Mutating a nanobody against Helicobacter YbgC

The target is the acyl-CoA thioesterase YbgC from Helicobacter: MRCRVYYEDTDSEGVVYHANYLKYCERARSEFFFKQNVLPENEEGVFVIRSIKADFFTPASLGQVLEIRTQIKELRKVFVVLFQEIYCIQNASLEPMKPFKVFASEIKFGFVNRSTYSPIAIPKLFKELLNAI

The starting nanobody, numbered sequentially along its chain, is: QVQLQESGGGSVQAGGSLRLSCVASGSTSSIIRMDWYRQAPGKQRELVAGITRRGYTYYGDFVKGRFTISRDNAKNTVYLQMDSLKPEDTAVYYCAANVGGYSGGGSTYWGHGTQVTVSS

Backbone model:
Amino acid sequence: MRCRVYYEDTDSEGVVYHANYLKYCERARSEFFFKQNVLPENEEGVFVIRSIKADFFTPASLGQVLEIRTQIKELRKVFVVLFQEIYCIQNASLEPMKPFKVFASEIKFGFVNRSTYSPIAIPKLFKELLNAI
Amino acid sequence: QVQLQESGGGSVQAGGSLRLSCVASGSTSSIIRMDWYRQAPGKQRELVAGITRRGYTYYGDFVKGRFTISRDNAKNTVYLQMDSLKPEDTAVYYCAANVGGYSGGGSTYWGHGTQVTVSS
């Protein structure tokens, strides 16, 4: 998934506020479901975040184009671990450039019953969508 | 609206040092970050180092502690101290200024580049 850095994503100095990297990552992983006209939830259950480990490298700034890259690290019956990286692939100029790493995170999701929050099996459809990443 | 002039390039033997300078002029108050890029023949430009307005510094993975970016705000100048140079560092080094504000949307301005040649 690709997106541009806009004013709303930046602090007063034009650099992306660090929490917004998690927003870009969320949009990227949700798009794997939305592209198939599927919500990442059903009547029985929903994904919940269990943990996030994040690393920050080179900051992104206003007008740059970012690419969010998502990989499955682990997929089990009741949880999934994703590894998401953000690269800057373009400055605000047209000069071709080598991408550079901006952000990386490892995110663990549990699939849980909506009412009890107890772990339940990830639906087969959701496992298939996740494996197609 | 922003003009950049690099200097300090040249030829050195492997293991040597160079200090690059980039002087900014024009609408310098709109600059949000200053970066050094390099481009070897047949390759894409790659980020070497940069510094934000607030002084946060960052480096490309390949730098591995050999280069240091700094600045002098009174002179609108950014410096790149390059130590332990390797033949693989041979490239044209470009200064880049990323600007925000007035016209909306960020713009990137580039200097003309300065050649660095490291011989084995």

All structures and effects on binding described here are computed estimates, and none has been tested experimentally.

Q: How does Y58N, in the binder's CDR2, compare with the starting design?

A: Predicted affinity decreases sharply. Y58 rests against target T58 and P59, whereas the mutant cannot be placed reliably on the target. A small, polar asparagine probably cannot replace the packing surface of tyrosine. The starting design remains the current lead.

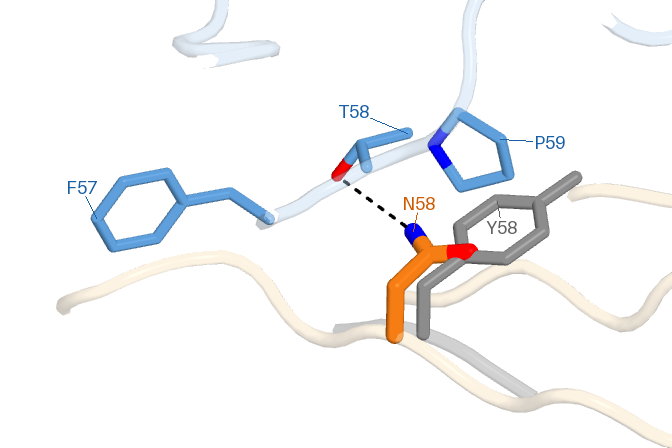
Y58N near target F57, T58 and P59, with the old side chain in gray, the new one in orange and target residues in blue. In every panel, a dashed line is a polar contact in that particular model; the text goes by what most predictions agree on, which may be fewer bonds.

Q: What happens when Y56L in CDR2 is combined with S107A in CDR3?

A: The modelled interface improves, and this mutant becomes the current lead. Y56 hydrogen-bonds to the backbone of target F57 and packs against P59, while leucine loses the bond and only grazes that proline. Binder position 107 just brushes target A92 with either side chain, but neighboring T108 gains packing and a backbone-to-backbone hydrogen bond with A92. A better-seated CDR3 may outweigh the lost contacts, though neither mutation can be credited alone.

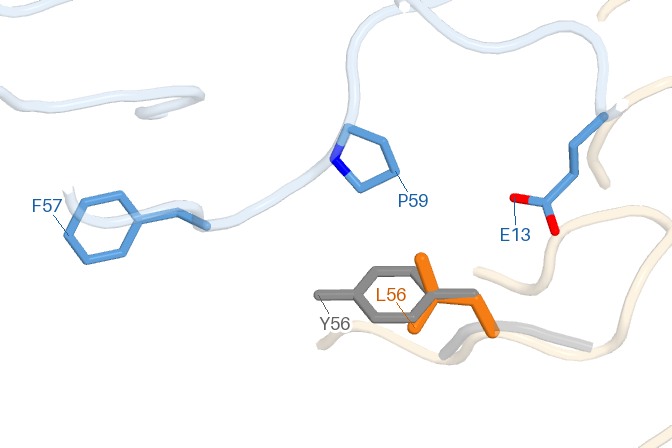
Y56L with target E13, F57 and P59.

Q: What is the effect of Y58R in CDR2 together with T108G in CDR3?

A: The pair is computed to be highly unfavorable and is discarded. It removes the ring lying against target T58 and P59, along with a threonine that packs against target N91 and A92 and hydrogen-bonds to the latter. No dependable binding arrangement emerges, and either loss could be responsible.

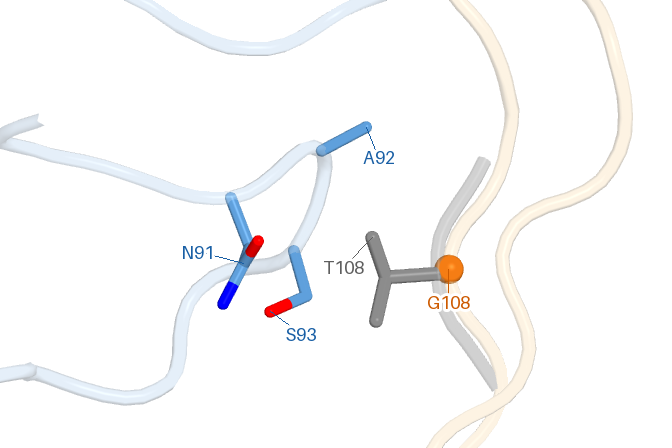
T108G, overlaid on the earlier design's pose, with target N91, A92 and S93.

Q: How does the CDR2 mutation R54S fare?

A: Predicted affinity is essentially unchanged, and the current lead keeps R54. Arginine hydrogen-bonds to target S12 and packs against E13, whereas serine makes only glancing contact with E13. Binder T108 also loses its packing against target A92. These contacts appear dispensable in this design.

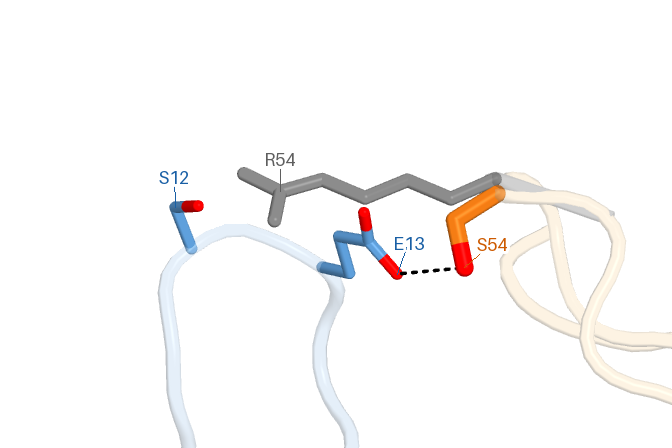
R54S beside target S12 and E13.

Q: What does N98D, which puts a negative charge in CDR3, do?

A: It is predicted to boost binding and joins the current lead. The residue itself makes only faint contacts, with target S61, Q64 and N91 before and S61, Q64 and A92 after. Elsewhere, the backbones of binder Y102 and T108 gain hydrogen bonds to target Y7 and S93, respectively. Binder Y37 trades a hydrogen bond with target N91 for packing against M97, and binder R45 loses its packing and salt bridge with target E95. The benefit may therefore come indirectly, from a shift in how the nanobody sits.

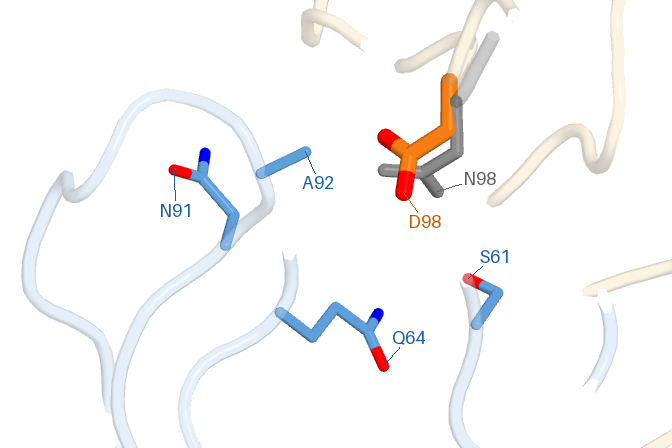
N98D among target S61, Q64, N91 and A92.

Q: How does the design respond to G101V in CDR3?

A: The modelled interface deteriorates, so G101 stays. Glycine lightly touches target Y7, while valine finds no lasting contact, and the backbone of binder Y102 loses its bond to Y7. The loop may need a shape that glycine adopts more easily than a branched residue.

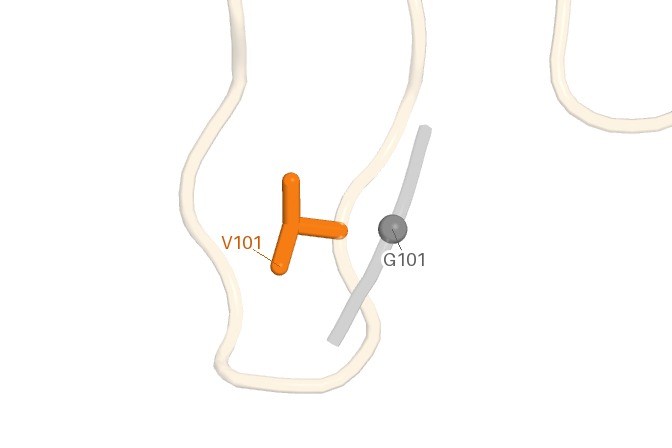
G101V, with no target residue close enough to be drawn.

Q: What follows from pairing Y58F in CDR2 with T108S in CDR3?

A: Predicted affinity decreases steeply, and neither mutation is kept. In the current lead, Y58 lies against target T58 and P59, and the T108 backbone bonds to target S93. The mutant has no trustworthy placement, despite losing only a hydroxyl and a methyl group. The contacts do not reveal which loss matters.

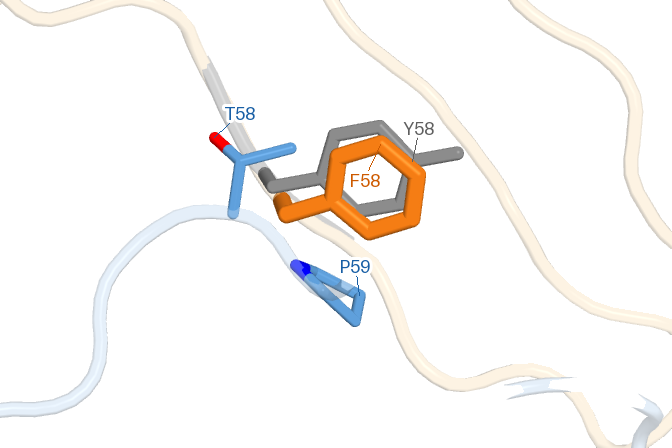
Y58F next to target T58 and P59.

Q: What is the result of R53Y in CDR2?

A: This mutation is predicted to diminish binding greatly and is dropped. R53 packs against target E13, and with tyrosine the complex can no longer be modelled with confidence. A flexible, positive side chain plausibly suits this acidic neighbor better than a rigid, neutral ring.

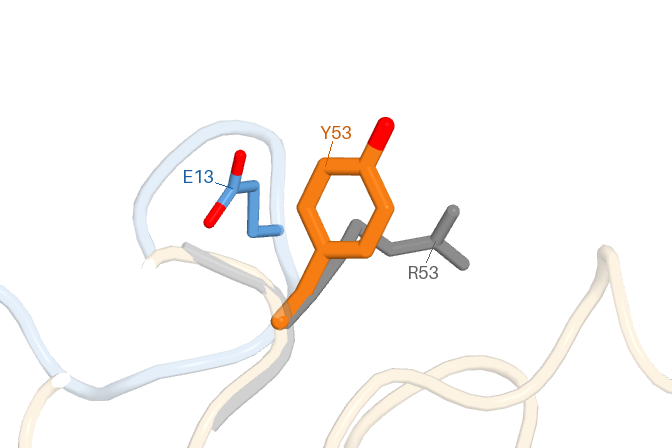
R53Y, overlaid on the earlier design's pose, with target E13.

Q: How does Y102F, which removes a hydroxyl from CDR3, compare with the current lead?

A: It is computed to be roughly neutral and is not adopted. Both residues hydrogen-bond to target Y7 through their backbone, which suggests that the hydroxyl contributes little.

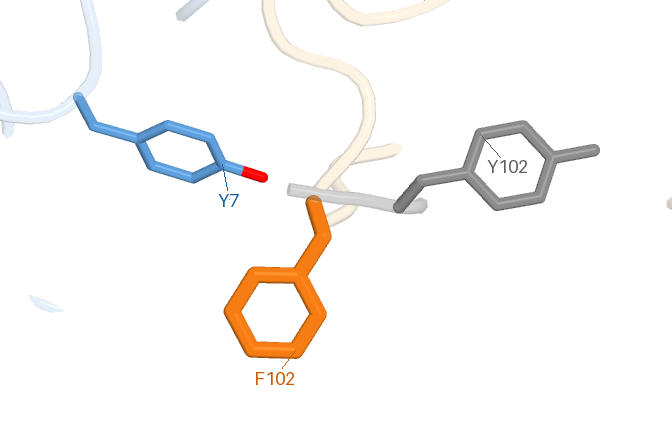
Y102F beside target Y7.

Q: What does R54H do in CDR2?

A: The modelled interface deteriorates severely, so arginine stays. In the current lead, R54 forms salt bridges with target D11 and E13. Histidine, shorter and mostly uncharged, still packs against E13 and hydrogen-bonds to it but makes neither bridge. Since serine is tolerated in an earlier design, charge alone is an incomplete explanation. A ring may fit poorly here, or the bridges may matter more in the present design.

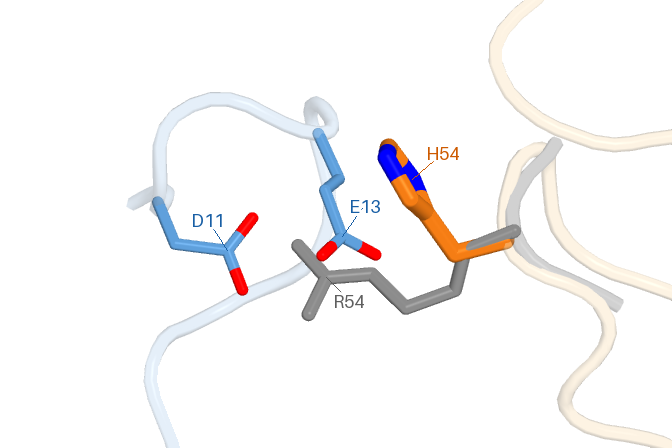
R54H with target D11 and E13.

Q: How does a mutant carrying I32L in CDR1 and Y59H in CDR2 fare?

A: Predicted affinity decreases, and the pair is set aside. I32 nestles against target G14 and L62, whereas leucine merely skims E13. Binder position 59 has only marginal contact with target T58 either way, and binder Y102 loses its backbone bond to target Y7. Poorer packing at position 32 is a plausible cause, but its effect is not isolated.

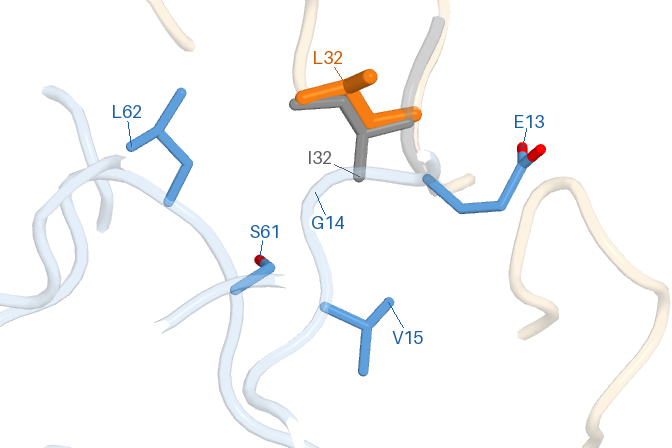
I32L with target E13, G14, V15, S61 and L62.

Q: What about I32A in CDR1 alongside R54Y in CDR2?

A: The combination is computed to be strongly unfavorable, leaving the current lead in place. Alanine still packs against target G14 but no longer against L62. Tyrosine lies against target E13 without the salt bridges to D11 and E13. Binder T52 also loses its packing with target V15, while binder D98 gains a hydrogen bond to target Q64. Both lost packing and lost charge pairing may contribute.

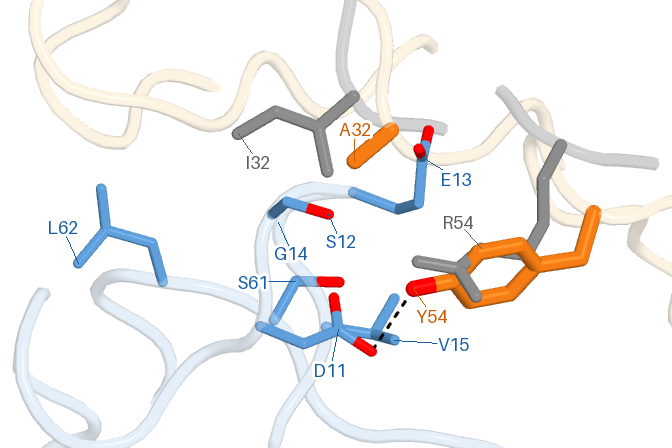
I32A and R54Y with target D11, S12, E13, G14, V15, S61 and L62.

Q: What happens when Y102P places a proline in CDR3?

A: Predicted affinity increases, making this mutant the current lead. The backbone hydrogen bond to target Y7 gives way to a light touch, while binder T108 gains a bond to the backbone of target A92. Proline restricts backbone rotation and may hold the loop in a useful shape. Together with Y102F, this suggests that neither the tyrosine nor its backbone bond is essential.

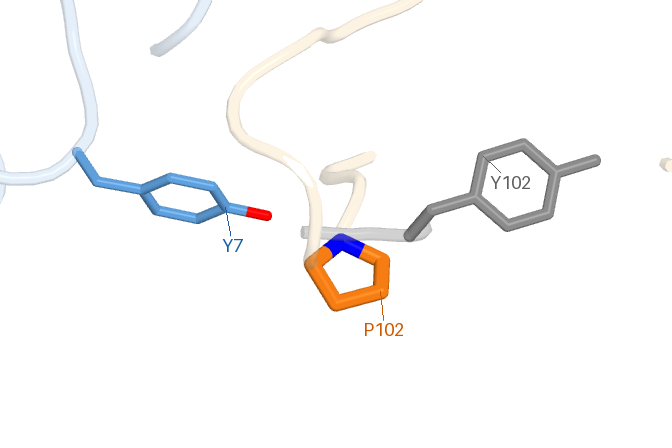
Y102P beside target Y7.

Q: How does the CDR2 reversion L56Y perform together with G100F in CDR3?

A: The pair is predicted to diminish binding substantially and is not kept. Where leucine only grazes target P59, tyrosine recovers its packing there and its bond to the F57 backbone. Binder G100 scarcely meets target L62, while phenylalanine presses against Y7, E13, G14 and L62. These added contacts do not explain the result. Replacing glycine might strain the loop, but the two mutations are not tested separately.

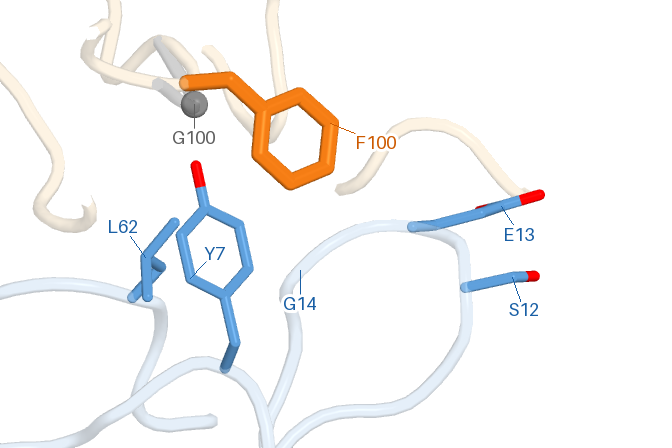
G100F amid target Y7, S12, E13, G14 and L62.

Q: What is the effect of G101F in CDR3?

A: It is computed to be unfavorable, and glycine is retained. Faint contacts with target Y7 and L62 disappear, and the ring finds no stable partner. Binder T108 loses its bond to the backbone of target A92, although binder L56 gains packing against target P59. As with valine, the added side chain seems to disturb the loop without engaging the target.

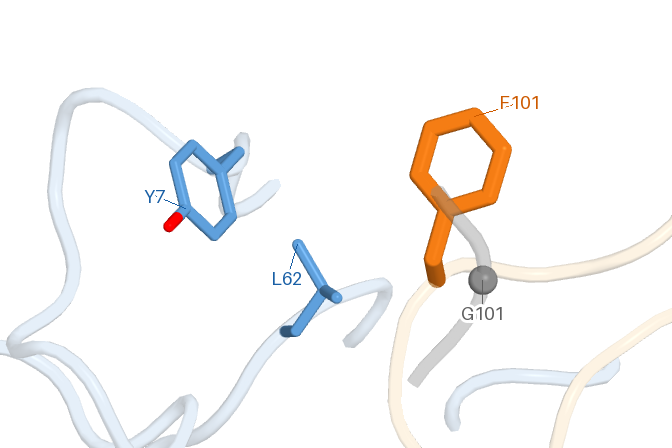
G101F with target Y7 and L62.

Q: How does R33W in CDR1 change the design?

A: Predicted affinity decreases drastically, so R33 stays. Arginine hydrogen-bonds to target S61 and the backbone of P59, whereas the mutant yields no reliable complex. A bulky indole probably cannot reproduce the reach and multiple hydrogen-bond donors of arginine.

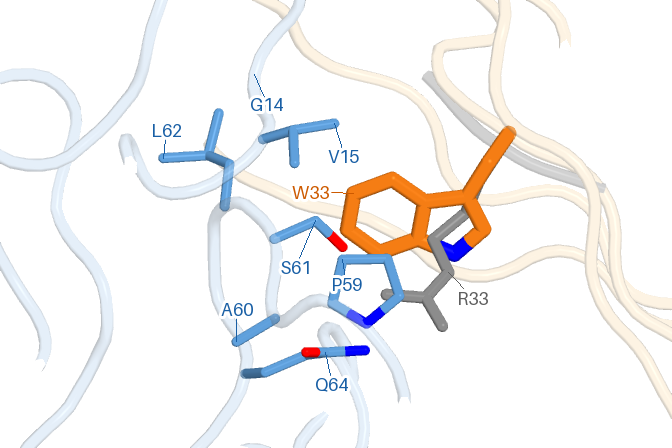
R33W, overlaid on the earlier design's pose, with target G14, V15, P59, A60, S61, L62 and Q64.

The best design overall carries Y56L, N98D, Y102P and S107A. It is computed to be far more favorable than the start, and its interface is modelled with confidence. Its sequence is: QVQLQESGGGSVQAGGSLRLSCVASGSTSSIIRMDWYRQAPGKQRELVAGITRRGLTYYGDFVKGRFTISRDNAKNTVYLQMDSLKPEDTAVYYCAADVGGPSGGGATYWGHGTQVTVSS

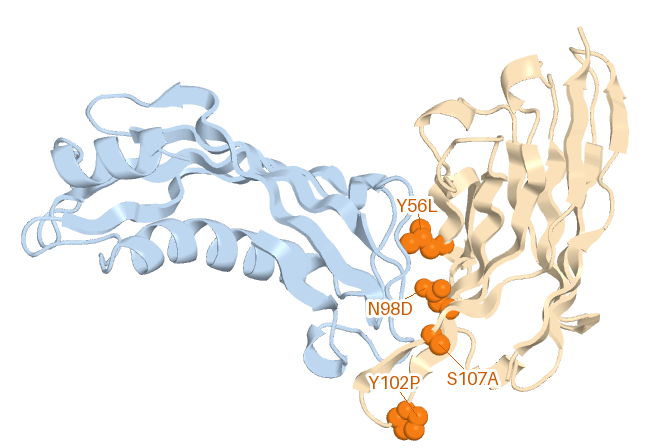
The whole final complex, with the target in pale blue, the binder in pale orange and the side chains that differ from the start as orange spheres.

Against this site, made mostly of loops, the predictions favor keeping the anchors in CDR1 and CDR2. These are arginine at 33 to hydrogen-bond with target P59 and S61, tyrosine at 58 to cover target T58 and P59, and arginines at 53 and 54 beside target E13, although serine at 54 is tolerated in an earlier design. Isoleucine at 32, against target G14 and L62, also seems preferred, on the evidence of double mutants only. The framework adds contacts that no mutation probes, including binder E46 with target K98, binder Y37 and Q44 with target M97, and binder L47 with target T58 and F100.

In CDR3, the predictions favor aspartate at 98, glycine at 101 and proline at 102, apparently for their influence on loop shape and placement, with T108 lying along target N91 to S93. Leucine at 56 and alanine at 107 are supported only as a pair. The predictions argue against aromatic rings in place of the arginines at 33, 53 and 54, against bulk at 101 and possibly 100, and against assuming that more contacts make a better design.